# Designing a nanobody against a cyclase

The target is a cyclase, possibly a single domain of it: MFTLQIEHGIKDFGMWKSAYDADPLGREASGVRAERVFRPVGEEHYVVLDLDFATQAEAEQFLGRLKAQVWSAPSVSPALAGGPKTRIVEQLIASRQSQ

The starting nanobody, numbered sequentially along its chain: DVQLVESGGGLVHPGGSLRLSCAASGRTLSILFMGWFRQAPGKDREFVAAITWIGGKTYYADSVQGRFTISRDNDKNSVYLQMNSLKPEDTAVYYCAALTPGYHYDEPEEYAYWGRGTQVTVSS

Predicted complex (target, then binder):
Amino acid sequence: MFTLQIEHGIKDFGMWKSAYDADPLGREASGVRAERVFRPVGEEHYVVLDLDFATQAEAEQFLGRLKAQVWSAPSVSPALAGGPKTRIVEQLIASRQSQ
Amino acid sequence: DVQLVESGGGLVHPGGSLRLSCAASGRTLSILFMGWFRQAPGKDREFVAAITWIGGKTYYADSVQGRFTISRDNDKNSVYLQMNSLKPEDTAVYYCAALTPGYHYDEPEEYAYWGRGTQVTVSS
């Protein structure tokens, strides 16, 4: 299990959500198995996003397309307020905890 | 580059149907959205429908929701617009377009590649 971690500033969550829901790369068809979207506590102009993949290759391909085809738009995405930070991580421990 | 060729336009009576086709060629793997736009004489080009190249997610203008269906044939690198229950106000030149890069699927300015258009006329 591999997770593409993305974080970046946003101008407005509604604008970011519209771009996210447009789903230009087809997240499910591109191998995204699960998605988690967070806000740092007290930071309403920032998002943290986890995208889970079965393989490292899928995560790398998706990130490459995101950089080349979505984040590279001539009119910088209105949802971005700075350069995204990204990391691909491998899951070493998987456990379930009671709520 | 991406090249787009529309076909299937014509004259039809109100309530009739037409199916438009758009064949894409060239660097088609770079496409994010395929869209249909239309332009009536003296009016701006307006959004009709869009589909994601990967995943097949569809979007429609309110004026055509429930009457028009966009679809994609991956094997033929083609998109289709099935237009049912046609009305005189649907009369326009219909354009196929491809979006890459970006994600504003309903904005004609975001689309990098355009076909030359096909005329649809709905008249008694």

Every structure and outcome here is a model's prediction about the interface, and none is a laboratory measurement.

## 1. What does Tyr59Phe do in CDR2?

The binder's Tyr59 rests against target Ala22 and hydrogen-bonds to the backbone of Asp21 and Ala22. With phenylalanine, predicted binding is stronger, and this candidate becomes the parent sequence. The hydrogen bonds go but the packing stays, suggesting that the ring matters more than its hydroxyl.

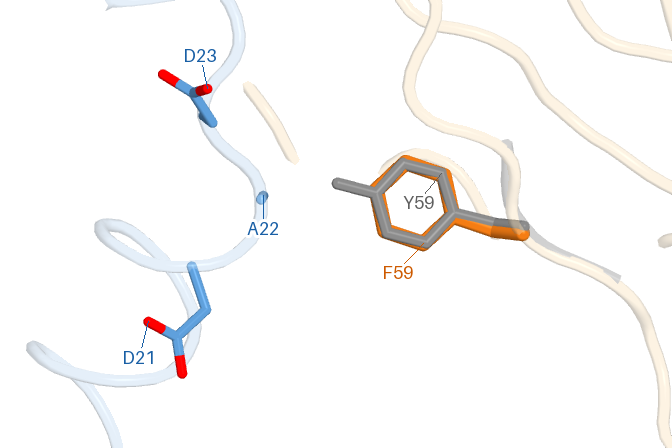
Tyr59Phe beside target Asp21, Ala22 and Asp23, with the old side chain gray, the new one orange and target residues blue. These views use one predicted model apiece and draw its polar contacts as dashes; the text counts only contacts that most of the models share.

## 2. How do Phe59Tyr and Glu110Arg fare together?

Phe59 lies against target Ala22, while Glu110 in CDR3 hydrogen-bonds to target Ser75. The candidate ranks far lower, with no reliable bound arrangement. Since the starting design accommodates Tyr59, the likelier culprit is the long, positively charged arginine.

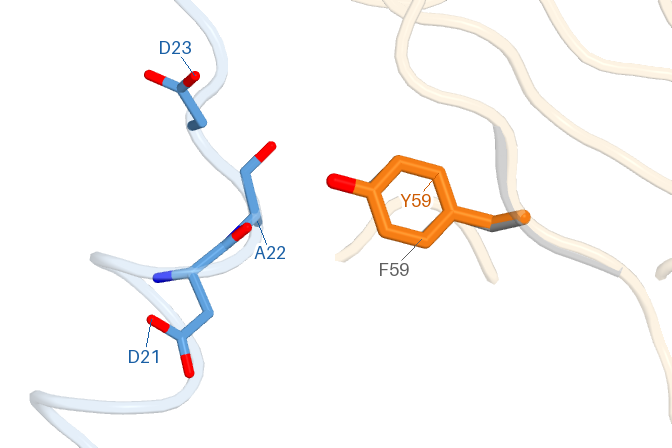
Phe59Tyr overlaid on the parent's pose, near target Asp21, Ala22 and Asp23.

## 3. What comes of Leu32Gln with Phe59Arg?

Leu32 in CDR1 touches target Pro24 and Gln69, and Phe59 covers Ala22. Predicted binding is much weaker, and the model cannot place the nanobody with confidence. Both replacements put polar groups where nonpolar side chains packed, so either could be responsible.

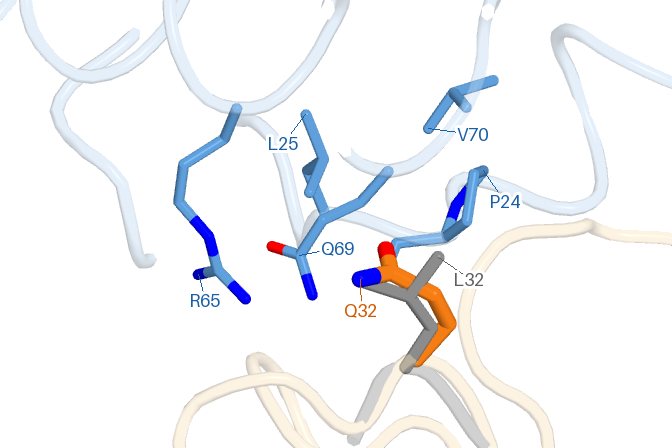
Leu32Gln overlaid on the parent's pose, near target Pro24, Leu25 and Gln69.

## 4. What happens with His104Phe?

His104 in CDR3 only grazes target Ser75. The replacement is predicted to be strongly deleterious, leaving the pose uncertain. So light a contact hardly explains this, though histidine may offer polar interactions or loop support that phenylalanine cannot.

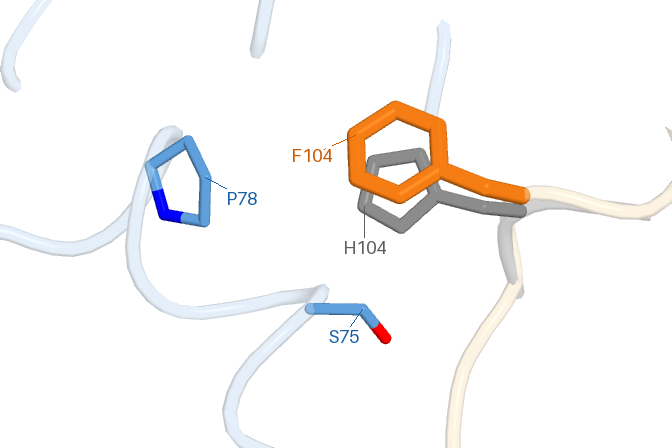
His104Phe near target Ser75 and Pro78.

## 5. How does Phe59Met compare?

Methionine replaces the ring that sits on target Ala22. This candidate is a far poorer predicted binder, with no convincing pose. Being nonpolar is apparently not enough: the flat, rigid ring of phenylalanine or tyrosine may fit in a way a flexible chain does not.

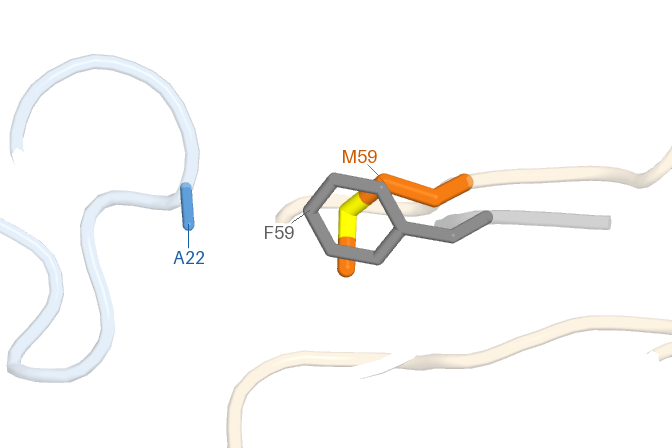
Phe59Met beside target Ala22.

## 6. What do Ser30Asn and Glu110Ser change?

Ser30 in CDR1 hydrogen-bonds through its backbone to target Gln69, and Glu110 bonds to Ser75. Predicted binding is essentially unchanged, so the parent sequence stays. Asn30 keeps the backbone bond. Ser110 makes no lasting contact, but the binder's His104 gains a hydrogen bond to the Ser75 backbone, which may compensate.

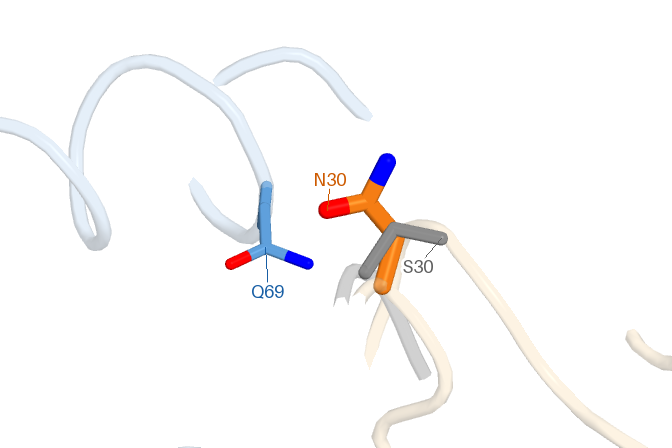
Ser30Asn beside target Gln69.

## 7. What is the effect of Phe33Trp and Tyr103Trp?

Phe33 in CDR1 meets target Ala22 and Pro24, while Tyr103 in CDR3 lies against Ala19, Pro24 and Val76. Predicted binding is sharply reduced, and no dependable pose emerges. Both original rings press on the same proline, so one or both tryptophans may be too bulky.

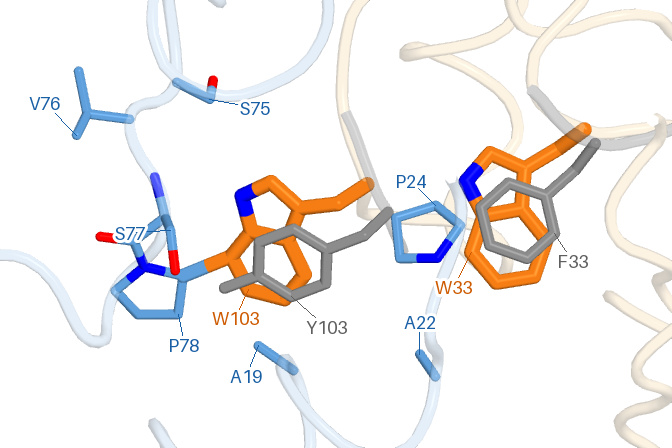
Phe33Trp and Tyr103Trp near target Ala19, Ala22, Pro24 and Val76.

## 8. Where do Leu32Phe and Phe59Ser lead?

Leu32 packs against target Pro24 and Gln69, and Phe59 against Ala22. The pair ranks far below the parent sequence, without a trustworthy pose. Losing the ring at 59 could suffice, as the methionine candidate suggests, so Phe32 cannot be judged separately.

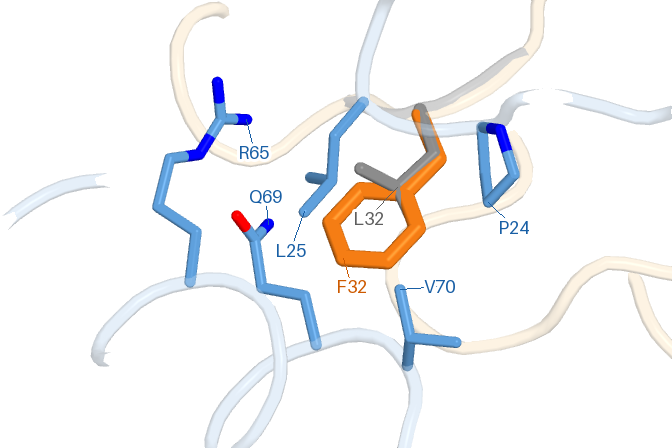
Leu32Phe overlaid on the parent's pose, near target Pro24, Leu25 and Gln69.

## 9. What about Tyr103Gln with Tyr105Leu?

These CDR3 tyrosines cover target Ala19, Pro24 and Val76 (Tyr103) and Ala22 (Tyr105). Predicted binding is far weaker, and the nanobody's placement becomes uncertain. Broad rings probably cover these small nonpolar residues better, though the two replacements cannot be separated.

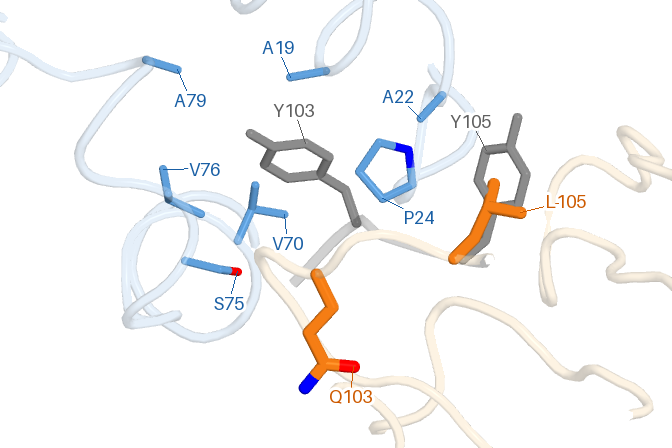
Tyr103Gln and Tyr105Leu overlaid on the parent's pose, near target Ala19, Ala22, Pro24 and Val76.

## 10. How do Ser30Asp and Glu110Tyr combine?

Ser30 bonds through its backbone to target Gln69, and Glu110 hydrogen-bonds to Ser75. Predicted binding is improved, and both replacements enter the parent sequence. Asp30 preserves the backbone bond, while Tyr110 packs against Ser75. The ring's added surface may help, but the aspartate could also contribute.

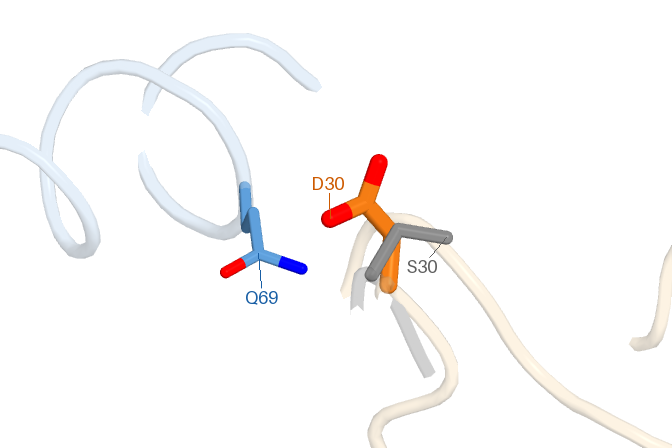
Ser30Asp beside target Gln69.

## 11. What does Asp106Val do?

Asp106 in CDR3 has no consistent contact with the target. The replacement is predicted to be neutral and is not kept. Valine makes no lasting contact either, which probably explains why removing the charge matters so little.

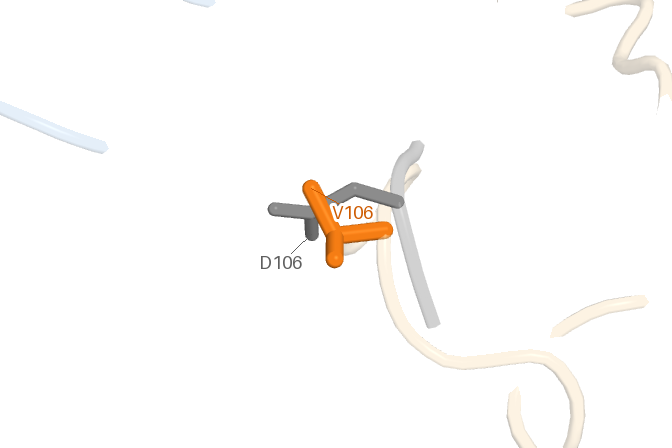
Asp106Val, with no target residue close enough to be drawn.

## 12. What follows from Phe33Met and Pro101Ala?

Phe33 contacts target Ala22 and Pro24, and Pro101 in CDR3 rests on Gln69 and Ala73. This candidate ranks lower. Met33 only brushes Pro24, Ala101 scarcely reaches Gln69 and Ala73, and the binder's Ile54 loses its packing on target Leu25. A new backbone hydrogen bond from binder Thr100 to Gln69 apparently cannot offset the looser fit.

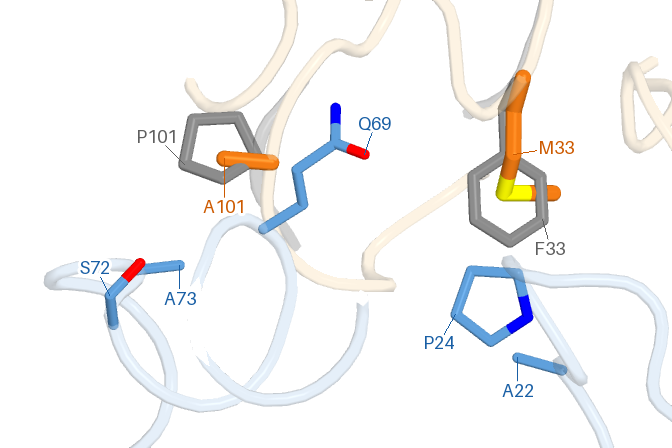
Phe33Met and Pro101Ala near target Ala22, Pro24, Gln69 and Ala73.

## 13. How do Asp30Glu and Gly102Ile fare?

Both binder residues use their backbones to hydrogen-bond to target Gln69, with Gly102 in CDR3 pairing backbone to backbone. The combination is predicted to be highly deleterious, and no clear pose remains. Position 30 has accepted several side chains, so suspicion falls on isoleucine crowding the close approach that glycine allows.

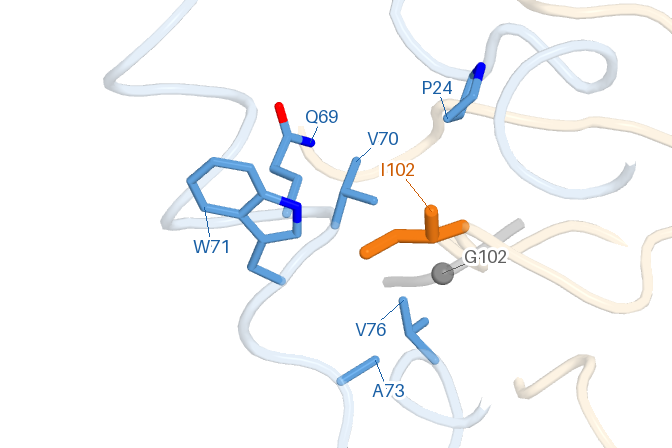
Gly102Ile overlaid on the parent's pose, near target Pro24, Gln69, Val70 and Ala73.

## 14. What happens with Asp30Arg and Tyr105Arg?

Asp30 makes its backbone bond to target Gln69, and Tyr105 leans on Ala22. The result is a much poorer predicted binder that the model cannot position reliably. The lost ring, the added positive charge or both could be the cause.

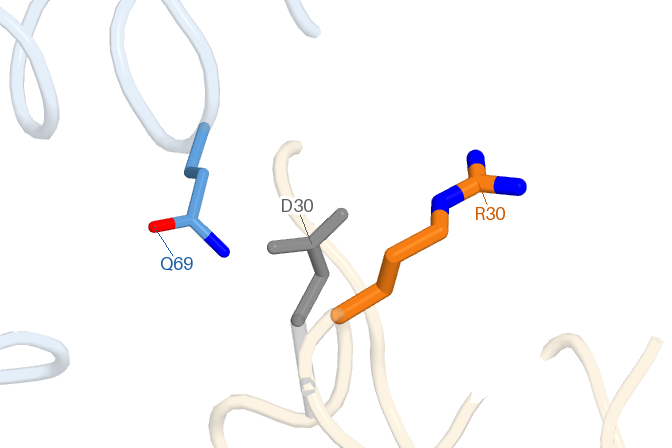
Asp30Arg overlaid on the parent's pose, beside target Gln69.

## 15. What do Thr100Val and Pro101Val bring?

In CDR3, Thr100 only skims target Gln69, while Pro101 packs against Gln69 and Ala73. The candidate ranks higher and becomes the parent sequence. Val100 forms a backbone hydrogen bond to Gln69, and Val101 rests on Ala73. That bond also appeared in the candidate carrying Ala101, so removing proline may let the loop adjust, with valine retaining more packing than alanine. Neither replacement is tested alone.

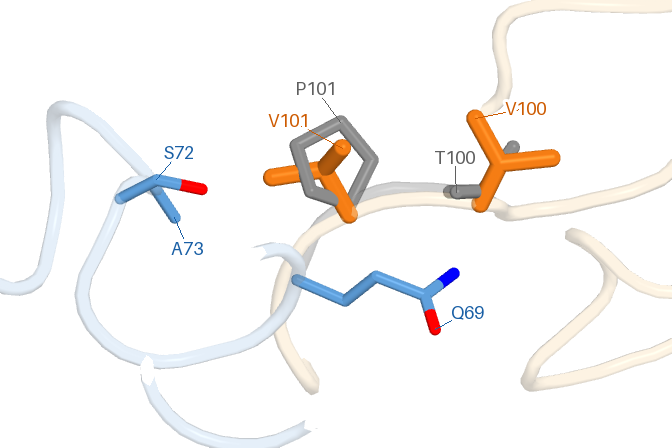
Thr100Val and Pro101Val near target Gln69, Ser72 and Ala73.

## 16. What comes of Leu32Met with Gly102Phe?

Leu32 touches target Pro24 and Gln69, and Gly102 bonds to the Gln69 backbone. Predicted binding is greatly reduced, with no credible pose. As with isoleucine, a bulky side chain at 102 plausibly blocks the backbone pairing, although Met32 may share the blame.

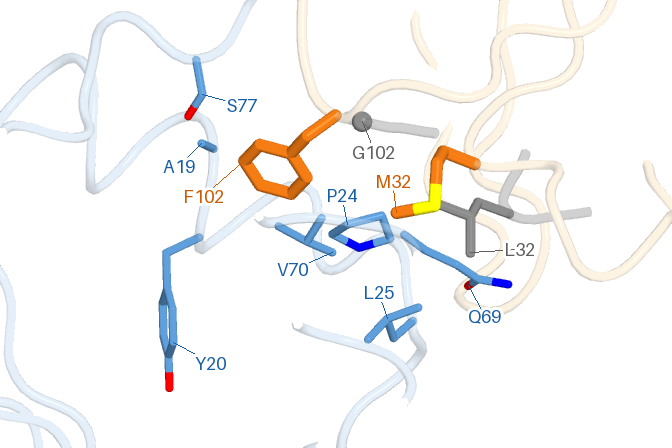
Leu32Met and Gly102Phe near target Ala19, Pro24, Gln69 and Val70.

## What does this target want from a binder?

The best design is candidate 15, carrying Ser30Asp, Tyr59Phe, Thr100Val, Pro101Val and Glu110Tyr. It ranks far above the start and has a confidently predicted interface.

Its sequence: DVQLVESGGGLVHPGGSLRLSCAASGRTLDILFMGWFRQAPGKDREFVAAITWIGGKTFYADSVQGRFTISRDNDKNSVYLQMNSLKPEDTAVYYCAALVVGYHYDEPEYYAYWGRGTQVTVSS

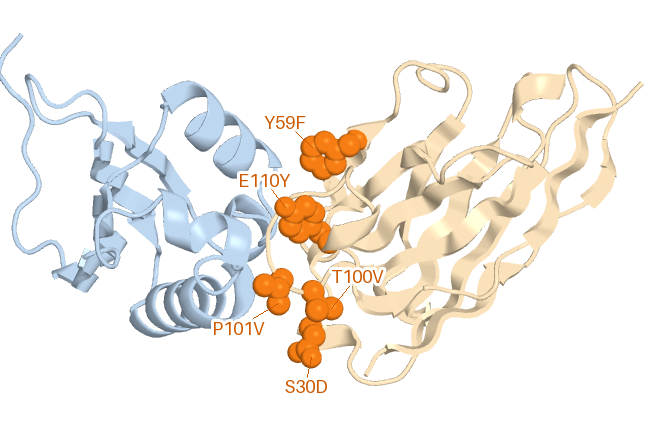
The final complex, with the target pale blue, the binder pale orange and side chains that differ from the start as orange spheres.

The predictions favor nonpolar cover for the target's Ala19, Ala22, Pro24 and Val76, supplied by the binder's Leu32, Phe33, Phe59, Tyr103 and Tyr105. The evidence for a ring is clearest at 59, where phenylalanine beats tyrosine and, by a wide margin, methionine. Nearby, binder Ile54 packs against target Leu25 and Ala29, and Lys57 hydrogen-bonds to the Asp21 backbone, though neither is varied.

At target Gln69, the favored design makes backbone hydrogen bonds from Asp30, Val100 and Gly102, with Val101 resting on Ala73. Target Ser75 takes a hydrogen bond from His104 and packing from Tyr110. Position 106 appears more forgiving.

The predictions argue against phenylalanine at 104 and methionine at 59. Less certainly, because the evidence comes from paired replacements, they also disfavor bulk at 102, tryptophan at 33 and 103, arginine at the interface, and giving up the other aromatic rings.